The target is UPF0102 protein ID47_10260 from Alphaproteobacteria.

Target sequence: MKWTSYTKGLAAEYLASLFLLFKGYIPQARRYKTPWGEIDLIVKRGKTLVFVEVKKRKYLNCGLEAITAKQRKRIEKAGQVYLGSVNIDFNTVRFDVVIATPKRFYHLKDAWRTV

Starting antibody Fv, with H: for the heavy chain and L: for the light chain, each numbered sequentially: VH: DVQLQESGPSLVKPSQTLSLTCSVTGDSVSSGAWSWIRKFPGNRLEYMGYVKSSRYHYYNPSLKSRISITRDTSKNQYYLDLNSVTTEDTATYYCANLALDYWGQGTLVTVSA VL: DIVLTQSPATLSVTPGNSVSLSCRASQSIMKYLHWYQQKSHESPRLLIKAATERASGIPSRFSGSGSGTDFTLSINSVETEDFGMYFCQQSGSANKTFGGGTKLEIK

The two are predicted to dock like this:
């Protein structure tokens, strides 16, 4: 029942942000909307700023699928809007995936890079 | 209150590098993000780019091969370098913060042989 | 690049009357649109941010509206100090851009 309670308005994204917080990633934004699309989570640890896609899947294998080139470009463009609007101290930008399954969360660091 | 002031040459010859300084008072360059903007004759404004406290930067694609924006935290200053200028780079140059709500007074730079 | 088209290019008005200035974006920028005033020999002054939010110290006769592609700056009861250039600026993309400006002048 606890994971099925997810579907009643408790977003996997909120729990993913707590999971990342316990790993030292401080929340910066959740569901950040731009003309290019929405970024699920934006978090920061030290001088690393991280844009996070949250995938909700029944099994880990189901969450390992590649993010399409189109989706990657949308997230990157939305990230640039964020970077141009906030004054946050950082040295690097990273793109991560968090896979939320009924059992646990999986954190895939540096899931893709811009060319 | 944050105050910004541009300084540098008012006349630059074609093919040279235009170098400007923005002096910041009332805030630390190390904790902020800082922009350059220029206004051409005829009232056209162009955003040139910014540098952040982390030395992360963004440059307007139209200037990307010629522009550099840097900072010196010990002097509380940040800088514009624009390479290989032509007469089309004649403009009033402004420094400003990232949000563009604090601007310097502007400095006219003429590019002329 | 997102192009911002301002109209009219020049607007002549008698003090005391009200005016509206238009800014149109070439694609949606949501509410990421800002308005500036620039008088002769002065730096630009932020009036409105995020389409509708008056900046600190801006008189209530200035207001902004719009979303997406169509934006308006309204000035109720224009005063003599309001004459000058007005620019819109977008931050809905990485490459920030400005409109061509509207000159507000005395009739």

The structures and the effects on binding described here are all computed, the latter judged from modelled complexes and their interfaces, and nothing has been measured.

## Mutant 1: positions H:32 and H:50

Pairing H:Gly32→Lys in CDR-H1 with H:Tyr50→Trp in CDR-H2 is expected to enhance affinity, and the pair is carried forward. H:Gly32 only grazes target Asn87, whereas H:Lys32 packs against it. At position 50, contact moves from target Gly84 to Leu83. Nearby, H:Lys52 gives up hydrogen bonds to the backbone of target Leu83 and Val86 for a salt bridge with Asp89. The larger side chains may simply offer more contact, but the two effects are not separated.

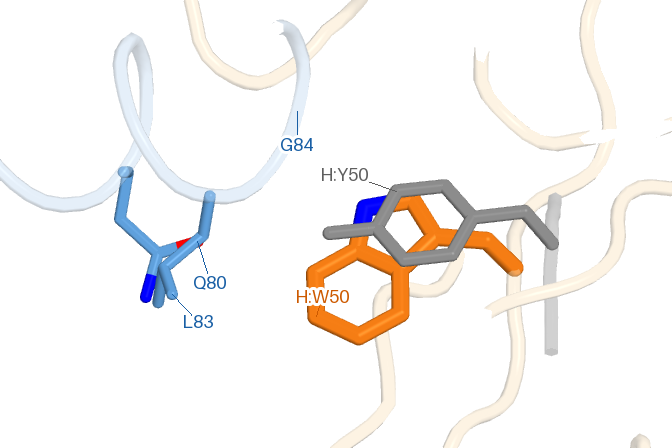
H:Tyr50→Trp beside target Gln80, Leu83 and Gly84, with the old side chain in gray, the new one in orange and the target's residues in blue. Only one of the repeated predictions is pictured each time, with dashes for its possible hydrogen bonds; the text counts only contacts that most of the models share.

## Mutant 2: positions H:33, H:50, L:30 and L:32

The set H:Ala33→Leu, H:Trp50→Ala, L:Met30→Trp and L:Tyr32→Leu is expected to reduce affinity sharply, and the best design so far stands. In that design, the backbone of H:Ala33 hydrogen-bonds to target Asn87, H:Trp50 packs on Leu83, and L:Met30 lies against Lys33, Thr34 and Pro35. L:Tyr32 hydrogen-bonds to target Tyr32 and the backbone of Lys33, and packs on Pro35 and Val81. The mutant's own placement is too uncertain to read new contacts. Loss of an aromatic ring at both H:50 and L:32 may contribute.

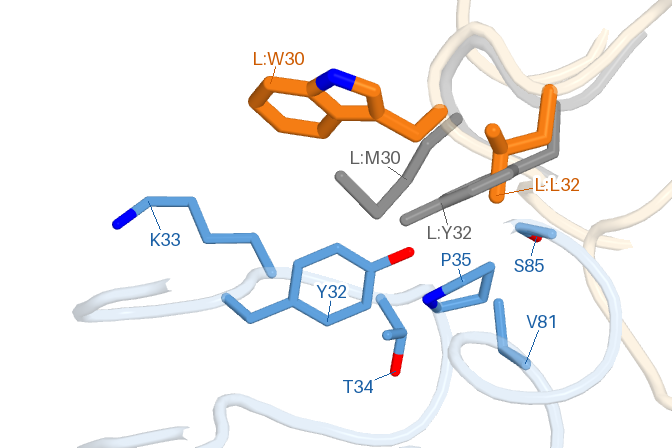
L:Tyr32→Leu and L:Met30→Trp near target Tyr32, Lys33, Thr34, Pro35, Val81 and Ser85, with the mutant laid onto the earlier design's pose.

## Mutant 3: positions H:56 and L:29

With H:Tyr56→Phe in CDR-H2 and L:Ile29→Phe in CDR-L1, affinity is expected to fall heavily, so neither replacement is kept. H:Tyr56 packs along target Phe90, Asn91, Thr92 and Val93 and hydrogen-bonds to the backbone of Val93; L:Ile29 makes only slight contact with Pro35. No dependable pose shows what follows. Phenylalanine keeps the ring at H:56 but cannot make the side-chain hydrogen bond, which may be part of the cost.

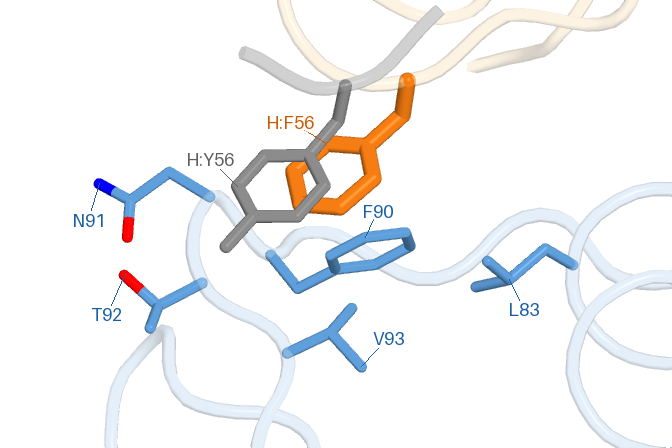
H:Tyr56→Phe near target Leu83, Phe90, Asn91, Thr92 and Val93.

## Mutant 4: positions H:50 and L:32

H:Trp50→Tyr together with L:Tyr32→Phe is expected to reduce affinity by a large margin, leaving the best design so far unchanged. The contacts at stake are H:Trp50 against target Leu83, and L:Tyr32 with its hydrogen bonds to Tyr32 and the Lys33 backbone and its packing on Pro35 and Val81. The modelled complex is again unreliable. Both replacements keep an aromatic ring, and the contacts do not explain so large a drop.

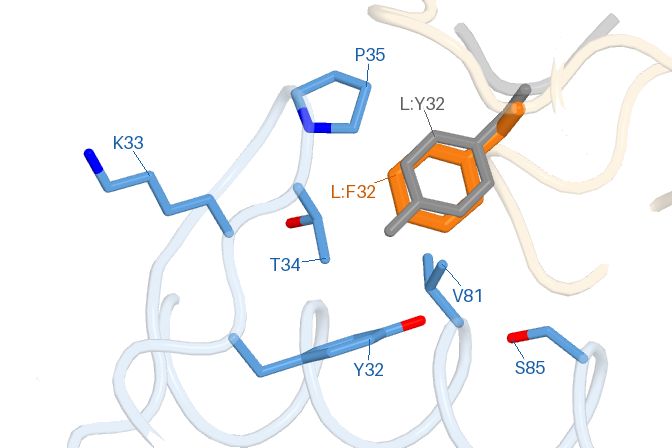
L:Tyr32→Phe near target Tyr32, Lys33, Thr34, Pro35, Val81 and Ser85.

## Mutant 5: positions H:53, H:98, L:52 and L:94

Four replacements, H:Ser53→Asn, H:Leu98→Gln, L:Thr52→Ser and L:Ala94→Pro, are together expected to enhance affinity, and they form the new best design so far. In CDR-H3, H:Leu98 packs on target Gly84 and Asn87. H:Gln98 instead packs on Leu83, Gly84 and Val86, its side chain hydrogen-bonds to the backbone of Leu83, and its own backbone bonds to Asn87. L:Pro94 extends contact from Gln80 to Lys77 and Val81. H:Asn53 just reaches Asn91, and position L:52 has no steady contact before or after. The H:Lys52 salt bridge with Asp89 disappears. Glutamine's polarity plausibly helps at H:98, though no replacement is isolated.

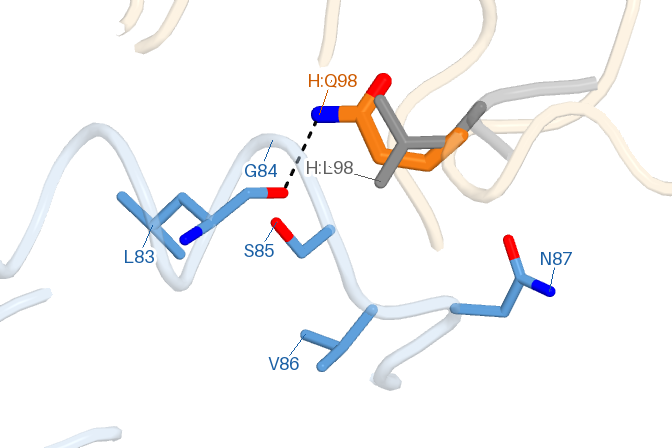
H:Leu98→Gln near target Leu83, Gly84, Ser85, Val86 and Asn87.

## Mutant 6: positions L:32 and L:92

The light-chain pair L:Tyr32→Phe and L:Gly92→Ala is expected to enhance affinity and is carried forward. L:Tyr32 hydrogen-bonds to the backbone of target Lys33 and packs on Thr34 and Pro35; L:Phe32 loses that bond but packs on Tyr32, Thr34, Pro35 and Val81. L:Ala92 keeps the backbone hydrogen bond to Trp36 and adds packing on Pro35. Extra nonpolar contact may outweigh the lost hydrogen bond.

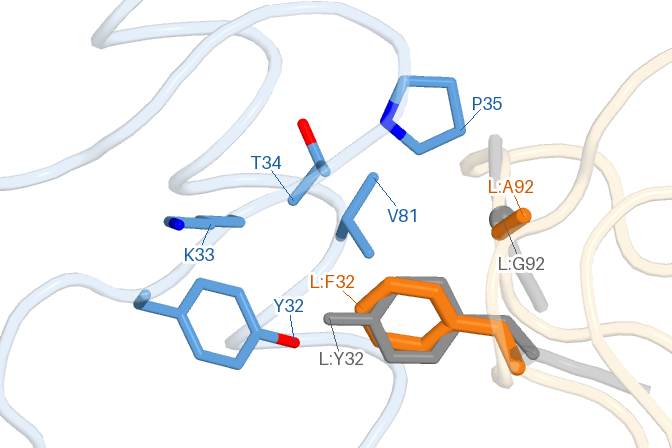
L:Tyr32→Phe and L:Gly92→Ala near target Tyr32, Lys33, Thr34, Pro35 and Val81.

## Mutant 7: positions H:53 and L:92

Combining H:Asn53→Gln with L:Ala92→Asp is expected to reduce affinity severely, and the best design so far is retained. H:Asn53 has little to lose, since it only brushes target Asn91. L:Ala92 packs on Pro35 and bonds through its backbone to Trp36. The mutant's contacts cannot be read with confidence, but a charged aspartate is probably a poor substitute for alanine beside a proline.

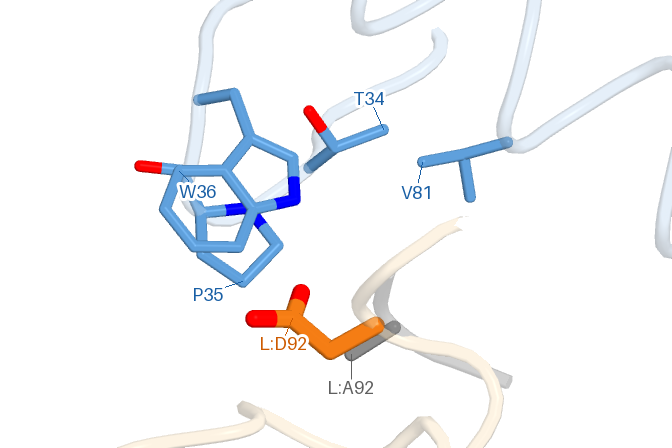
L:Ala92→Asp near target Thr34, Pro35, Trp36 and Val81, with the mutant laid onto the earlier design's pose.

## Mutant 8: positions H:31 and H:101

H:Ser31→Asp in CDR-H1 and H:Asp101→Tyr in CDR-H3 are jointly expected to cause a large loss of affinity; neither is kept. H:Ser31 packs on target Asp89 and shares a backbone-to-backbone hydrogen bond with Phe90. H:Asp31 gains a salt bridge with Lys47 but sets a like charge close to Asp89. H:Asp101 hydrogen-bonds to Asn87, while H:Tyr101 finds no steady contact. Charge repulsion and the missing hydrogen bond are both plausible causes.

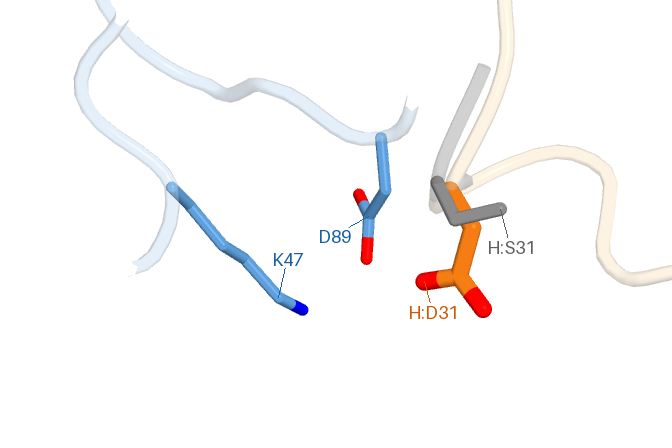
H:Ser31→Asp near target Lys47 and Asp89.

## Mutant 9: positions H:32 and H:56

H:Lys32→Thr with H:Tyr56→Phe is expected to leave affinity about the same, so the best design so far remains in place. H:Lys32 packs on target Asn87 and Ile88; H:Thr32 packs on Asn87 and hydrogen-bonds to it and to the backbone of Ile88. H:Phe56 still packs on Phe90, Thr92 and Val93, and also on Asn91, but loses the hydrogen bond to the Val93 backbone. Gains at one position may offset the loss at the other.

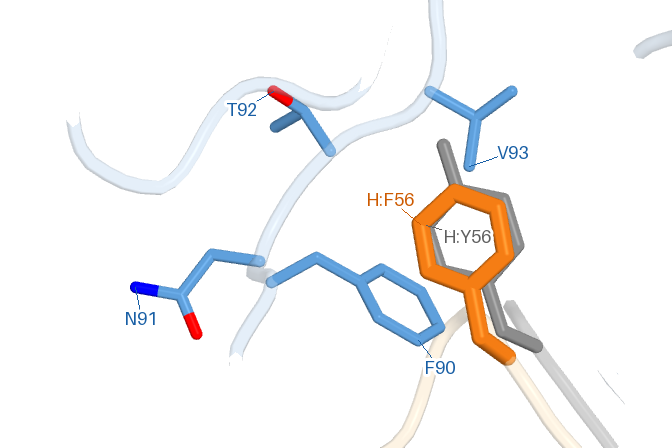
H:Tyr56→Phe near target Phe90, Asn91, Thr92 and Val93.

## Mutant 10: positions H:31, H:50, L:29 and L:94

The group H:Ser31→Asn, H:Trp50→Tyr, L:Ile29→Leu and L:Pro94→Asn is expected to reduce affinity greatly and is set aside. Before replacement, H:Ser31 contacts target Asp89 and Phe90, L:Pro94 packs on Gln80, L:Ile29 barely meets Pro35, and H:Trp50 has no steady contact. With no trustworthy pose for the mutant, the contacts do not explain the loss.

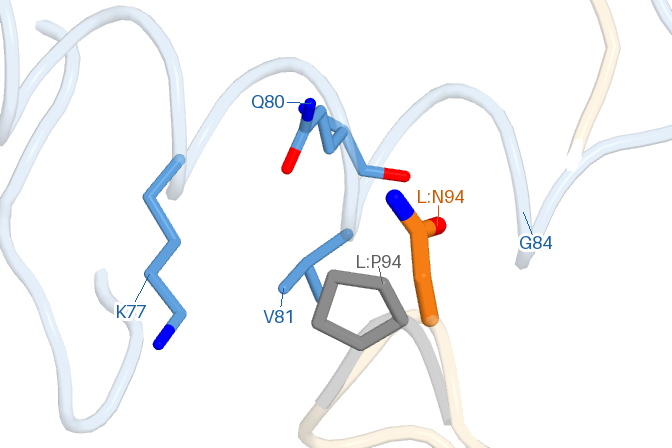
L:Pro94→Asn near target Lys77, Gln80, Val81 and Gly84, with the mutant laid onto the earlier design's pose.

## Mutant 11: positions H:32 and H:101

H:Lys32→Arg and H:Asp101→His are together expected to lower affinity substantially, and the best design so far holds. H:Arg32 packs on target Asn87 and hydrogen-bonds to it, but leaves Ile88. H:His101 loses the hydrogen bond that H:Asp101 makes to Asn87, and H:Asn97 also drops its contacts there. Because positive charge is preserved at H:32, the lost polar contacts around Asn87 seem the likelier cause.

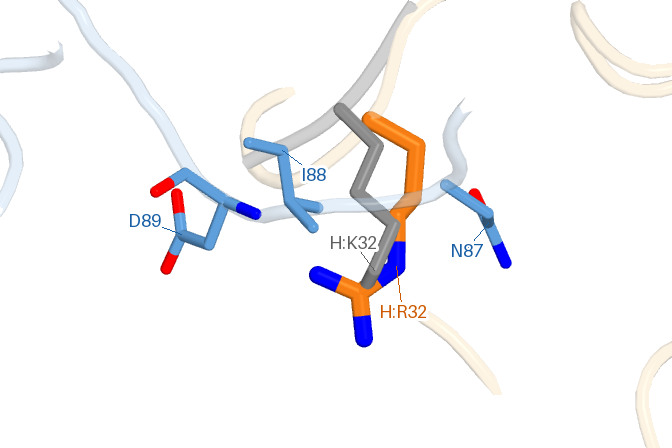
H:Lys32→Arg near target Asn87, Ile88 and Asp89.

## Mutant 12: positions H:52 and H:98

For H:Lys52→Ser plus H:Gln98→Leu, a large reduction in affinity is expected, and the pair is not adopted. H:Ser52 still packs on target Phe90 but loses the lysine's hydrogen bond to its backbone. H:Leu98 packs on Leu83 and Gly84, without the glutamine's contact with Val86 or its hydrogen bonds to the Leu83 backbone and Asn87. H:Lys32 does gain a salt bridge with Asp89. Leucine's nonpolar side chain cannot replace glutamine's hydrogen bond, a likely part of the loss.

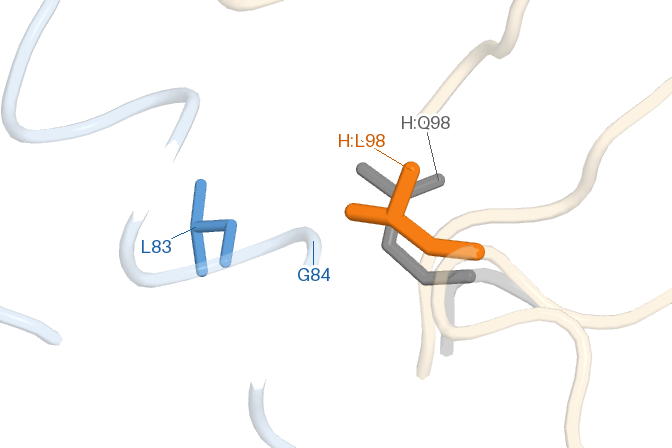
H:Gln98→Leu near target Leu83 and Gly84, with the old binder laid onto the new pose.

## Mutant 13: positions H:98, L:27, L:92 and L:93

H:Gln98→Leu, now joined by L:Gln27→Leu, L:Ala92→Val and L:Ser93→Tyr, is expected to reduce affinity strongly; the best design so far persists. H:Leu98 again keeps only its packing on target Leu83 and Gly84. On the light chain, L:Val92 and L:Tyr93 both pack on Trp36, while L:Leu27 gives up a marginal contact with it. The added nonpolar contact apparently does not make up for the polar contacts lost in CDR-H3.

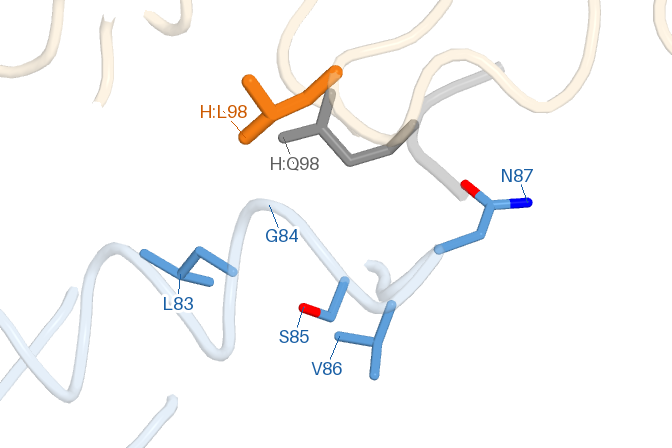
H:Gln98→Leu near target Leu83, Gly84, Ser85, Val86 and Asn87.

## Mutant 14: positions H:56 and L:29

H:Tyr56→Phe and L:Ile29→Phe, the pair of Mutant 3 placed in the newer background, are expected to reduce affinity, and they are not carried forward. H:Phe56 retains packing on target Phe90, Thr92 and Val93 but not the hydrogen bond to the Val93 backbone. L:Phe29 touches Pro35 as lightly as isoleucine does. The missing hydrogen bond is a reasonable suspect, although position L:29 changes too.

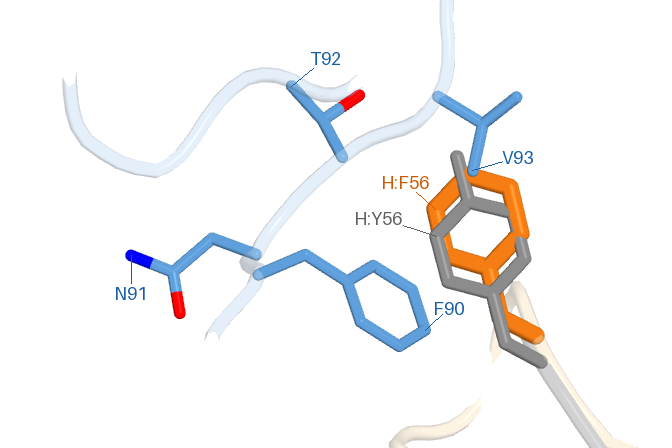
H:Tyr56→Phe near target Phe90, Asn91, Thr92 and Val93.

## Mutant 15: positions L:91 and L:96

In CDR-L3, L:Ser91→Thr with L:Lys96→Glu is expected to reduce affinity drastically, so the best design so far keeps both original residues. L:Lys96 packs on target Gly84 and hydrogen-bonds to its backbone; L:Glu96 makes no steady contact. L:Thr91 keeps a faint touch on Val81 but loses the one on Ser85. Reversing the charge at L:96 probably disfavors the original contact.

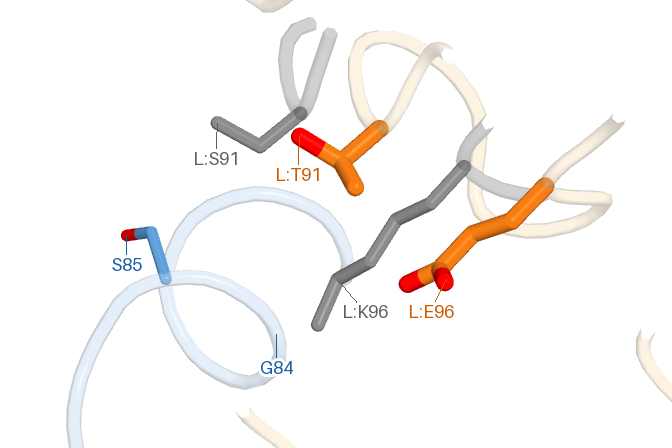
L:Lys96→Glu and L:Ser91→Thr near target Gly84 and Ser85.

## Mutant 16: positions H:32 and H:52

H:Lys32→Gly and H:Lys52→Ser are expected to bring a large loss of affinity, and both lysines stay. H:Gly32 replaces packing on target Asn87 and Ile88 with faint touches on Ile88, Asp89 and Phe90. H:Ser52 packs on Phe90 without the hydrogen bond to its backbone, and H:Tyr56 loses its packing on Phe90 and Thr92. Two long side chains become small at once, which plausibly thins the contact.

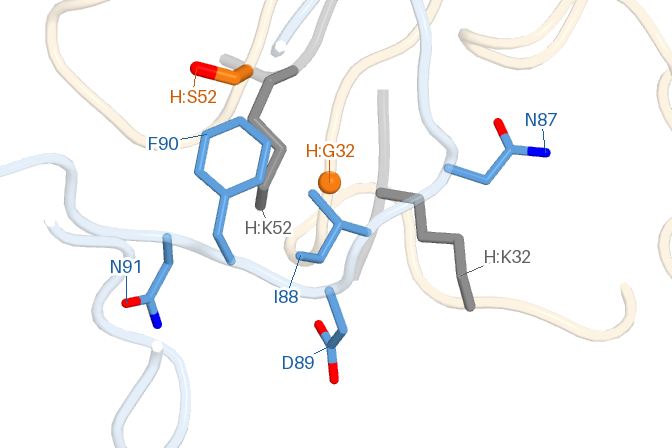
H:Lys32→Gly and H:Lys52→Ser near target Asn87, Ile88, Asp89, Phe90 and Asn91.

## Mutant 17: positions H:56, H:98, L:32 and L:96

H:Tyr56→Trp, H:Gln98→Thr, L:Phe32→Tyr and L:Lys96→Ser are collectively expected to reduce affinity markedly, and none is retained. H:Trp56 shifts to target Leu83, Val93, Phe95 and Thr114. H:Thr98 packs only on Gly84, though it hydrogen-bonds to the Val86 backbone. L:Tyr32 regains the bond to the Lys33 backbone but loses packing on Thr34, Pro35 and Val81, and L:Ser96 makes no steady contact. The shorter side chains at H:98 and L:96 may reach less of the target.

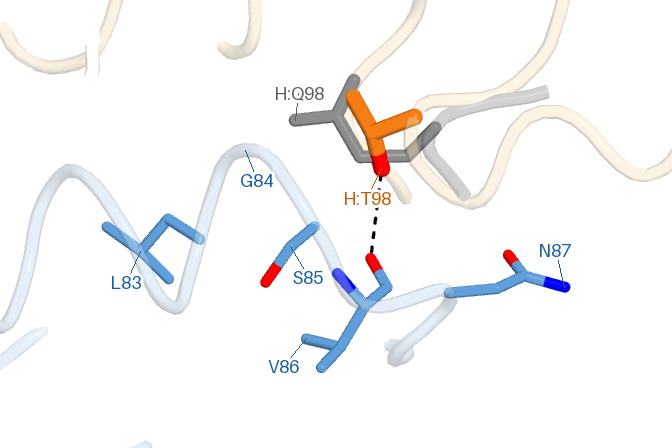
H:Gln98→Thr near target Leu83, Gly84, Ser85, Val86 and Asn87.

## The overall best design

The best design overall is Mutant 6, which combines the replacements of Mutants 1, 5 and 6. It is expected to bind with much higher affinity than the starting design.

Final sequence: VH: DVQLQESGPSLVKPSQTLSLTCSVTGDSVSSKAWSWIRKFPGNRLEYMGWVKNSRYHYYNPSLKSRISITRDTSKNQYYLDLNSVTTEDTATYYCANQALDYWGQGTLVTVSA VL: DIVLTQSPATLSVTPGNSVSLSCRASQSIMKFLHWYQQKSHESPRLLIKAASERASGIPSRFSGSGSGTDFTLSINSVETEDFGMYFCQQSASPNKTFGGGTKLEIK

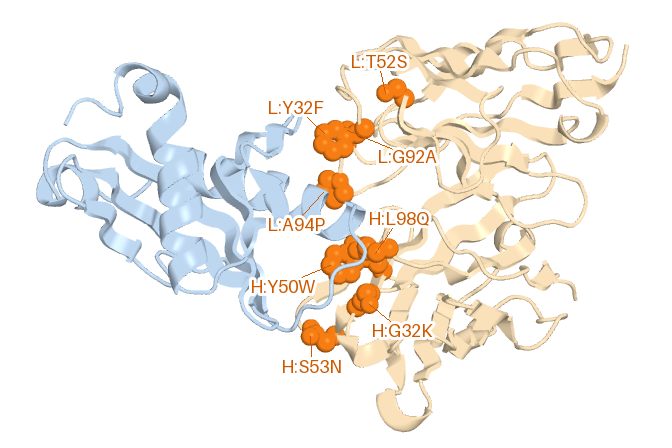
The whole final complex, with the target in pale blue, the binder in pale orange and the side chains that differ from the start as orange spheres.

## What this target wants from a binder

The predictions favor a polar heavy-chain contact with the target's 83–93 stretch. Glutamine suits H:98; leucine and threonine accompany losses there. Aspartate at H:101 meets Asn87, a contact that both tyrosine and histidine lose. Lysine suits H:52, where serine appears only in weaker mutants. Position H:56 wants an aromatic ring, preferably tyrosine, although phenylalanine is tolerated in one pairing. Lysine or threonine serves at H:32, and a small neutral serine at H:31 avoids placing negative charge beside Asp89.

The light chain faces a less polar patch around Pro35 and Val81. Phenylalanine at L:32, alanine at L:92 and proline at L:94 fit it best in the final background, while aspartate at L:92 is best avoided. Lysine at L:96 is favored for reaching Gly84; glutamate and serine both lose that contact.

These lessons remain tentative, because every mutant changes at least two positions. The role of H:Trp50 is especially unclear, as it has no steady contact in the final design.